The target was Leucine-rich repeat-containing protein 1 from Trichoplax sp. H2, or possibly one domain of it: GPLGSTIITSLQRKEGHSLGFSITGGFKQADGQYSGIYISKIAKDSIAAVDGKLSAGDILLKINDESMTNVPHSRAVQMLRSEGKIITIVASRQQ

The starting binder was a nanobody (VHH): QVQLQESGGGLVQPGGSLRLSCAASGSIFFIFRMGWYRQTPGNQRELVATITNDGTTNYADSLKGRFTISRENAENTVYLQMNSLKPEDTAIYYCKYLVIGRGFKLKTYWGQGTQVTVSS

In silico complex, binder last:
């Protein structure tokens, strides 16, 4: 599709550890819509890095069962910090 | 708008070395990935190497070990060190950046290319 190839991965949270990726975006724009949510960095030796499927520049489409299209940055952060042990990420990668 | 400018190309003898650089200017909010591609007459651009903003590199298999991609600390310049050059490395080399710029939109940009010619 227009967003490129789709990546789907499930990351198992470890007690006391972050998933190891940072996000940017979700900022309100002039038209009242929120910009996309992008992975900005994958921390070395992290859960996300060991999984190996996500990369900087990927746009987040879903976290678990919730769409990341047109959501504020704070909501995306909240979803990434939710209590579940398994976090499923659907992302898209531009070629 | 973002503009990319390659430099460092030229004529070199087989076995020689060149270092290409690519500087980005314009309205850049965030750079996710930078890369080098090359093109010979009659063919599509082919991947040479990429580097993400966290330092992860990827190389075309046939070029691994002879070419090294790197970036400067400022993150707006990417380099390609080319060693042990062969005549088949003769091509126009293009840089490509994946960035977010004006309007917070993800876009790819290409440079205009720099000629590398390997000949005795």
């Amino acid at each position: 599709g227009p967003l490129g190839s789709t990546i789907i991965t499930s990351l198992q949270r470890k007690e006391g550890h972050s998933l190891g990726f940072s996000i940017t975006g979700g900022f309100k724009q002039a038209d009242g819509q929120y910009s996309g949510i992008y992975i900005s960095k994958i921390a070395k030796d992290s859960i996300a890095a060991v999984d190996g499927k996500l990369s900087a520049g990927d746009i987040l489409l879903k976290i678990n069962d919730e769409s990341m299209t047109n959501v504020p940055h704070s909501r995306a952060v909240q979803m990434l910090r939710s209590e579940g042990k398994i976090i499923t990420i659907v992302a898209s990668r531009q070629q | 708008q973002v503009q990319l400018q390659e430099s460092g190309g030229g004529l070199v003898q087989p076995g020689g070395s060149l270092r290409l650089s690519c500087a980005a200017s314009g309205s850049i909010f965030f750079i996710f990935r930078m890369g080098w591609y090359r093109q010979t007459p009659g063919n599509q651009r082919e991947l040479v190497a990429t580097i993400t903003n966290d330092g992860t590199t990827n190389y075309a298999d046939s070029l691994k070990g002879r070419f090294t991609i790197s970036r400067e600390n400022a993150e707006n310049t990417v380099y390609l060190q080319m060693n042990s050059l062969k005549p088949e490395d003769t091509a126009i080399y293009y840089c490509k950046y994946l960035v977010i710029g004006r309007g917070f939109k993800l876009k790819t940009y290409w440079g205009q290319g720099t000629q590398v010619t390997v000949s005795s």

The site comprised target strand residues, including Phe27, Tyr38 to Ile42 and Gly57, and loop residues, including Ala56, Gln94 and Gln95. Numbering runs sequentially along each chain, with no antibody scheme. All structures and outcomes were computed, with nothing measured in a laboratory.

In the starting model, the binder laid Phe30 and Phe32 of CDR1 against target Ser40. Its Phe32 also joined Ile100, Phe104 and Leu106 of CDR3 around target Tyr38, while its Arg33, Asn53, Asp54 and Lys96 hydrogen-bonded to the target backbone. Each step mutated the template, meaning the best design so far, and was judged against it.

Step 1 changed Arg33 to Thr in CDR1 and Thr108 to Gln in CDR3, and the computed result was much weaker binding. Arg33 had hydrogen-bonded to the backbone of target Gln94, a residue that Thr108 only grazed. The variant could not be placed reliably. Losing arginine's reach was a plausible cause, but the two mutations were not separated.

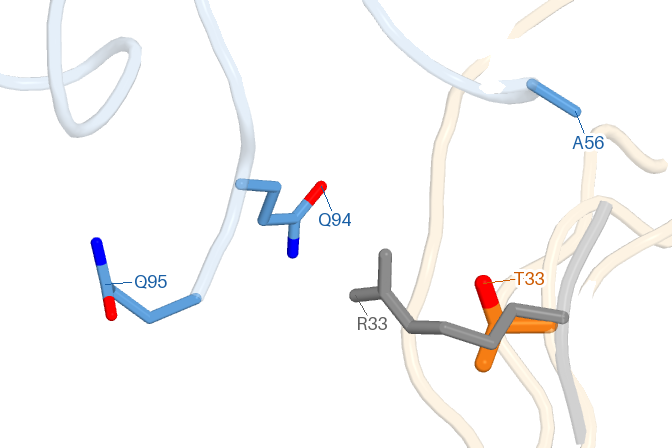
Arg33 to Thr, overlaid on the template's pose, with the old side chain gray, the new one orange and target Ala56, Gln94 and Gln95 blue. Dashes in these pictures mark polar contacts in a single prediction; the description keeps to bonds found in a majority of the models.

With Thr108 to Pro installed in step 2, the nanobody was predicted to be an inferior binder. Threonine's faint contact with target Gln94 explained little, and no dependable complex emerged. Proline lacks a backbone NH and restricts the chain, so it may have disturbed the shape of CDR3.

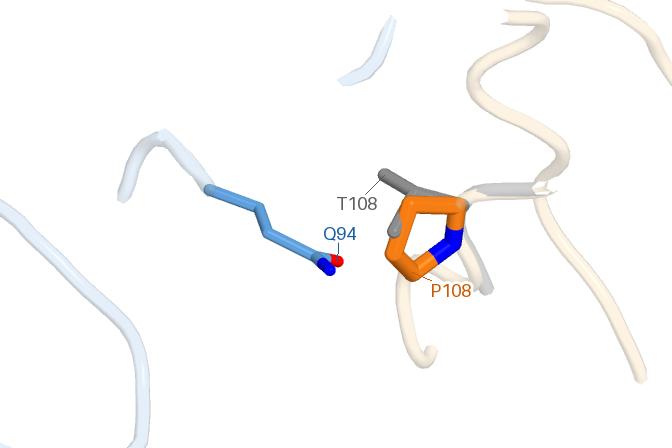
Thr108 to Pro beside target Gln94, overlaid on the template's pose.

When step 3 applied Phe30 to Tyr in CDR1, contact with the target was expected to weaken. Phenylalanine had rested against target Ser40, whereas the variant's placement was uncertain. The added hydroxyl may have lacked room or a hydrogen-bonding partner.

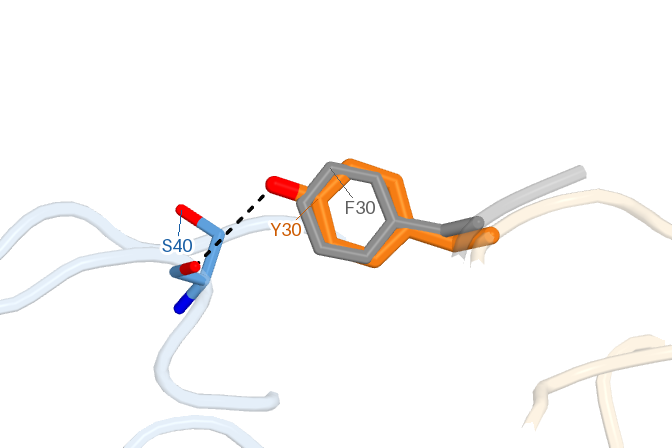
Phe30 to Tyr beside target Ser40.

For Leu106 to Val in CDR3, step 4, the calculation gave much weaker binding. Leucine had lain against target Tyr38 and Gln94, and the variant found no clear binding position. Valine is also hydrophobic, but it is shorter and branches nearer the backbone, so it probably could not reach as far across this surface.

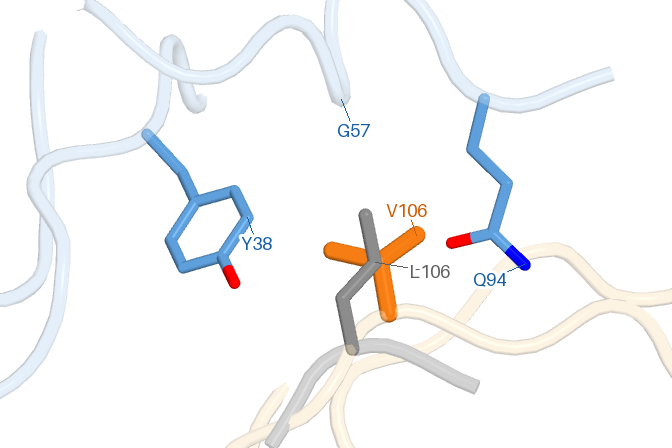
Leu106 to Val with target Tyr38, Gly57 and Gln94.

Carrying Asp54 to Glu in CDR2, the design in step 5 was modelled as a poorer binder. Aspartate had hydrogen-bonded to the backbone of target Ile42, while the new model was too uncertain to assign contacts. Since the charge was unchanged, the extra methylene may have carried the carboxylate past its partner.

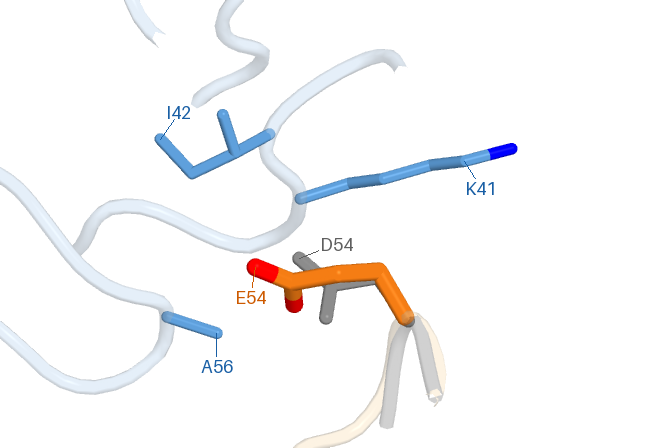
Asp54 to Glu on the template's pose, with target Lys41, Ile42 and Ala56.

When step 6 changed Phe30 to Trp in CDR1, the predicted interaction weakened greatly. No trustworthy arrangement replaced the packing against target Ser40. Tryptophan is bulkier than tyrosine and fared worse, which suggested limited space here.

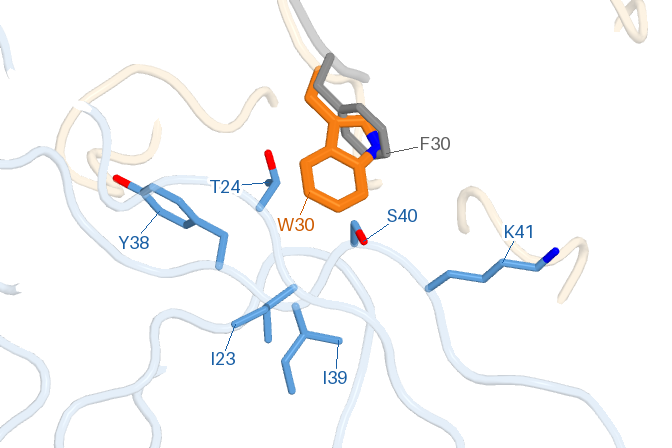
Phe30 to Trp on the template's pose, with target residues including Thr24, Tyr38 and Ser40.

Step 7 changed Leu98 to His in CDR3, and computed binding fell steeply. Leucine had only brushed target Gly57 and Gln94, and the variant's docking was unresolved. Such light contacts did not explain the loss, though leucine may have supported the binder's own loop.

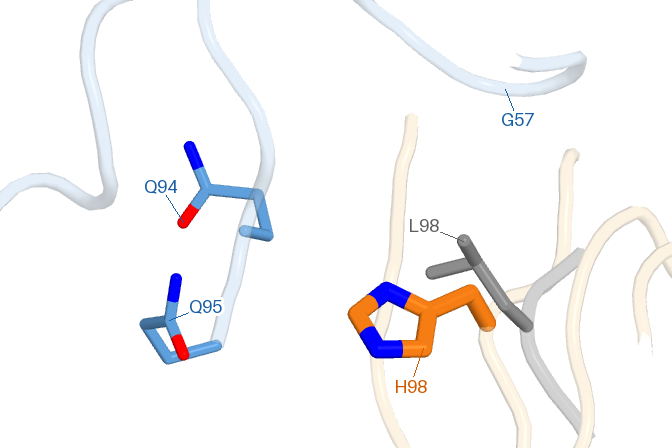
Leu98 to His with target Gly57, Gln94 and Gln95.

With Asp54 to Tyr in CDR2 and Leu106 to Tyr in CDR3, step 8 gave a binder predicted to be inferior. The old residues had supplied, respectively, a hydrogen bond to the backbone of target Ile42 and packing against target Tyr38 and Gln94. The new rings could not be located with confidence, and either might have fitted poorly. The starting design remained the template.

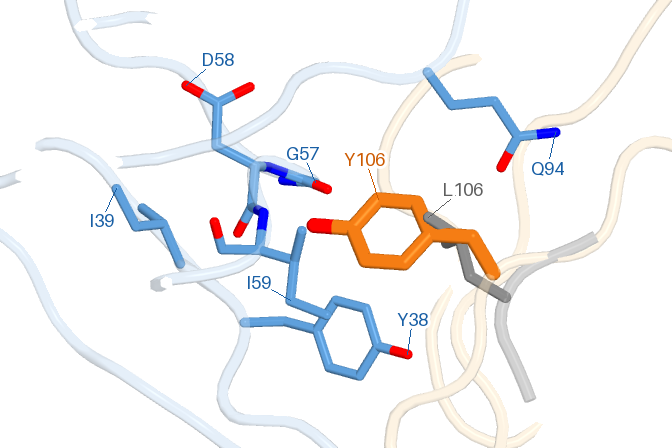
Leu106 to Tyr on the template's pose, with target residues including Tyr38, Gly57 and Gln94.

When step 9 applied Ile100 to Leu in CDR3, contact with the target was expected to strengthen greatly. Both isomers packed against target Tyr38. Elsewhere, binder Phe29 gained contact with target Phe27, while binder Phe104 lost contact with target Gly25. Moving the branch point outward may have let the loops settle more favorably and brought the two aromatic rings together. This variant became the template.

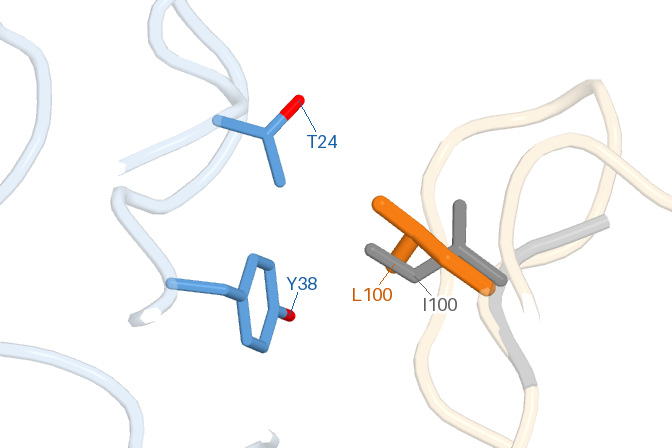
Ile100 to Leu with target Thr24 and Tyr38.

For Phe29 to Tyr in CDR1, step 10, much weaker binding was computed. The binder shifted, and the ring left target Phe27 to lie against target Gly57 and Gln94, hydrogen-bonding to their backbones. Target Gln94 meanwhile lost its hydrogen bond from binder Arg33 and its packing with binder Leu106. The new polar contacts apparently did not repay what the shift cost.

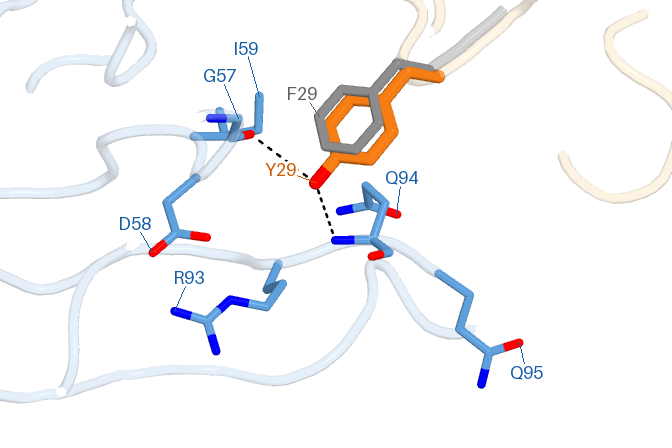
Phe29 to Tyr, with the old binder laid onto the new pose near target Gly57, Arg93 and Gln94.

With Phe104 to Arg in CDR3, the nanobody in step 11 was predicted to bind less well. Arginine kept the contact with target Phe27 but not that with target Ser35, and binder Arg33 came close to target Arg93. Reduced packing and repulsion between those like charges could both have contributed.

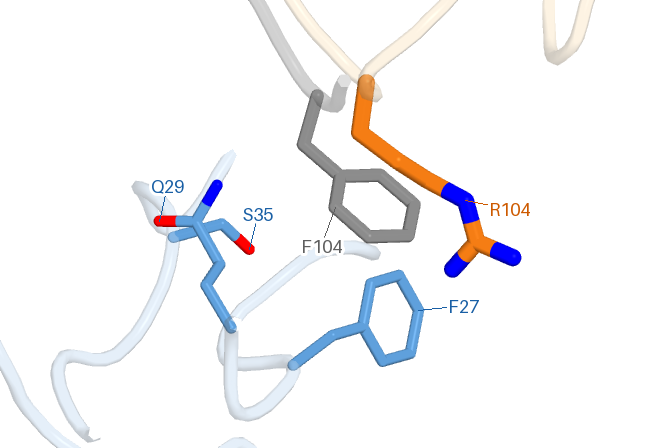
Phe104 to Arg with target Phe27, Gln29 and Ser35.

When step 12 introduced Thr52 to Trp in CDR2, the modelled association weakened sharply. Threonine had just skimmed target Ser55 and Ala56, and the variant had no well-defined place on the target. A gap that admitted threonine was probably too narrow for an indole ring.

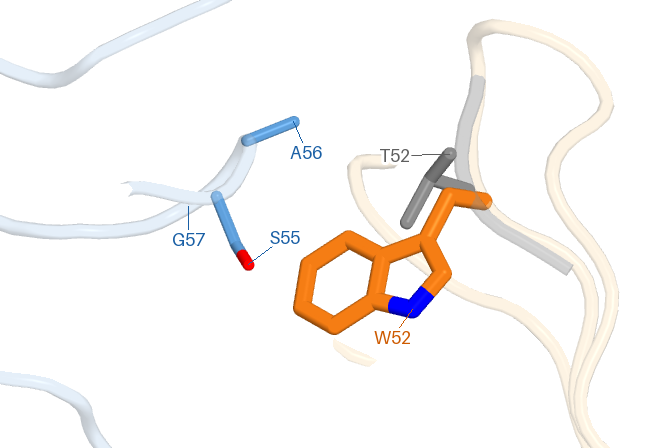
Thr52 to Trp with target Ser55, Ala56 and Gly57.

Step 13 combined Arg102 to Phe and Leu106 to Gln, both in CDR3, and the computed result was tighter binding. Residue 102 had no consistent target contact before or after. Gln106 gave up leucine's packing against target Gln94 but stayed against target Tyr38, adding a backbone hydrogen bond with it and a hydrogen bond to the backbone of target Gly57. Binder Phe104 lost contact with target Ser35. Glutamine's ability to pack and hydrogen-bond at once offered a plausible explanation, although neither mutation was tested alone. Both entered the template.

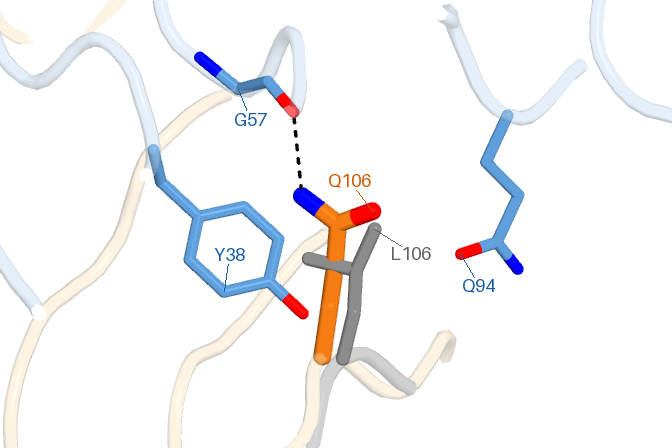
Leu106 to Gln with target Tyr38, Gly57 and Gln94.

With Phe30 to Asn installed in CDR1, step 14 yielded a far poorer binder in the prediction. The phenyl ring had covered target Ser40, and without it the complex was ill-defined. A smaller polar residue had now lost out alongside two larger aromatics, suggesting that both size and a nonpolar face mattered.

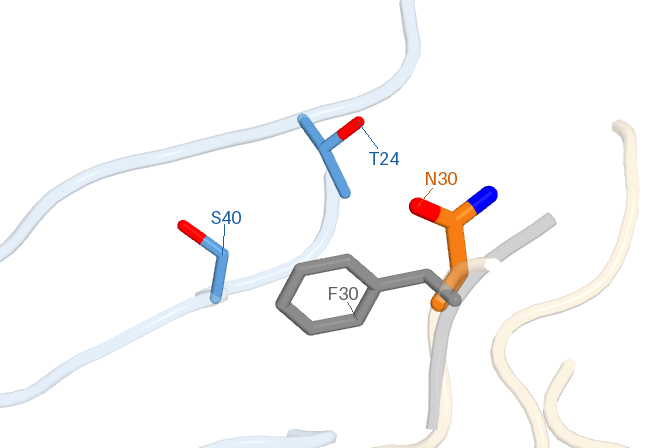
Phe30 to Asn on the template's pose, with target Thr24 and Ser40.

When step 15 applied Phe32 to Thr in CDR1, the hold on the target was expected to loosen greatly. Phe32 had spanned target Thr24, Tyr38, Ser40, Ala56 and Gly57. The variant gave no reliable binding geometry, presumably because a small polar side chain could not cover so broad a patch.

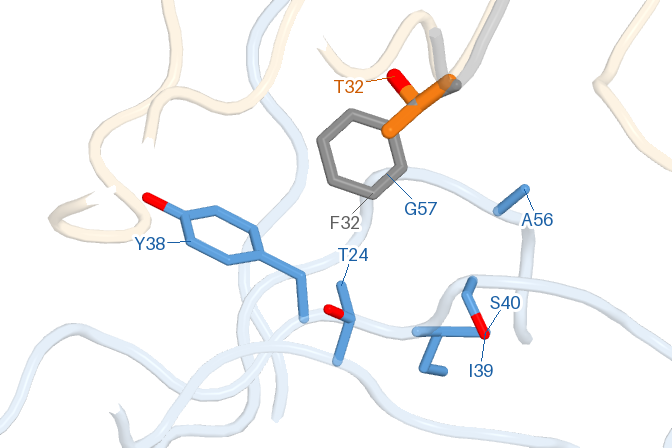
Phe32 to Thr on the template's pose, with target residues including Tyr38, Ser40 and Ala56.

For Phe104 to Ile together with Gln106 to His in CDR3, step 16, the calculation returned much weaker binding. Phe104 had leaned on target Phe27, and Gln106 had hydrogen-bonded with target Tyr38 and Gly57. Where their replacements sat remained unclear. The loss could have reflected the missing aromatic pairing, histidine's more rigid shape, or both.

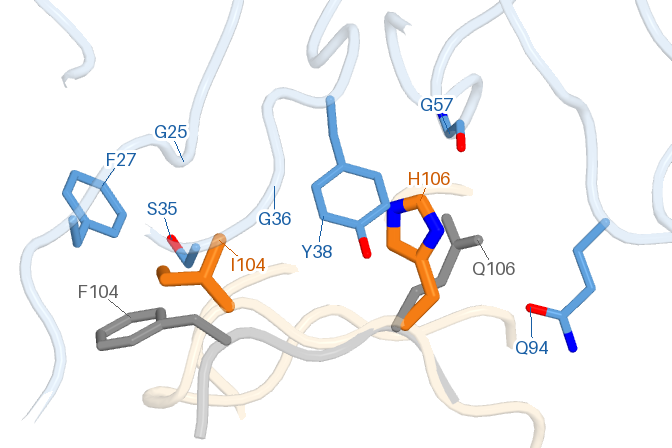
Gln106 to His and Phe104 to Ile on the template's pose, with target residues including Phe27, Tyr38 and Gly57.

Bearing Asp54 to Gly in CDR2, the design in step 17 was predicted to be a much inferior binder. Aspartate had packed against target Lys41 and hydrogen-bonded to the backbone of target Ile42. Glycine has no side chain to offer, and no convincing complex formed in the model. Taken with the glutamate result, this suggested a preference for a short carboxylate, perhaps helped by the nearby lysine's positive charge.

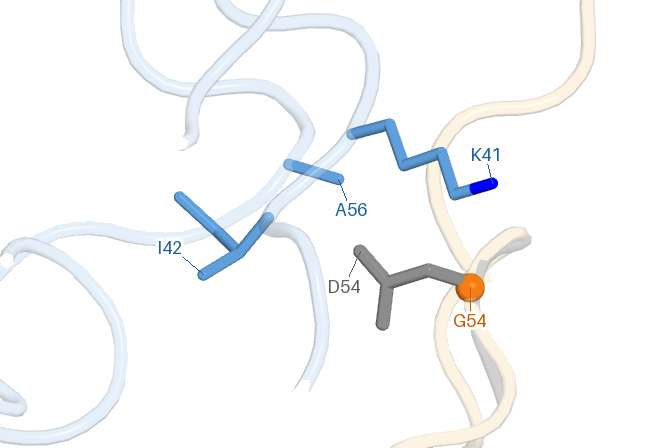
Asp54 to Gly on the template's pose, with target Lys41, Ile42 and Ala56.

When step 18 applied Thr108 to Leu in CDR3, contact with the target was expected to strengthen. In this template, threonine hydrogen-bonded to target Gln94. Leucine instead packed against target Gln95, and binder Arg33 gained a hydrogen bond to that residue's backbone. These gains apparently outweighed the lost bond, without the backbone restriction of proline. The mutation was kept.

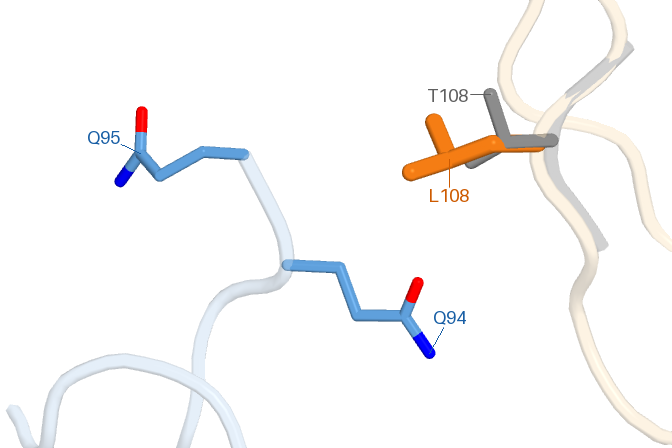
Thr108 to Leu with target Gln94 and Gln95.

The best design overall carried Ile100 to Leu, Arg102 to Phe, Leu106 to Gln and Thr108 to Leu, and was predicted to bind far better than the start: QVQLQESGGGLVQPGGSLRLSCAASGSIFFIFRMGWYRQTPGNQRELVATITNDGTTNYADSLKGRFTISRENAENTVYLQMNSLKPEDTAIYYCKYLVLGFGFKQKLYWGQGTQVTVSS

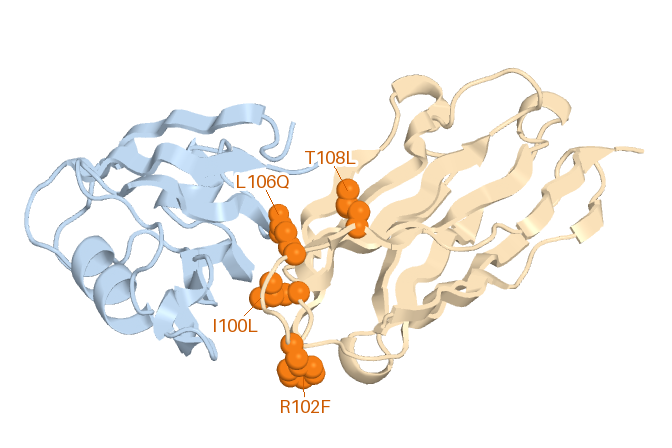
The whole final complex, with the target pale blue, the binder pale orange and the side chains that differ from the start as orange spheres.

The predictions favored a binder that covered this target's strands with phenyl rings: Phe32 across the patch around target Tyr38, Phe30 against target Ser40, and Phe29 and Phe104 against target Phe27. In CDR3 they preferred leucine at 100 against target Tyr38, at 108 against target Gln95, and at 98 for less evident reasons. They also favored polar side chains that reached the target backbone, with binder Asp54 the best-supported case. Binder Gln106 was favored only in company with Phe102, Arg33 was never changed alone, and Asn53 and Lys96 made hydrogen bonds but went untested.

On the binder, the predictions argued against adding a hydroxyl at 29 or 30, placing tryptophan at 30 or 52, and trading the contacting rings for polar or charged side chains. They likewise disfavored lengthening or removing the side chain at 54, histidine at 98, valine at 106 and proline at 108.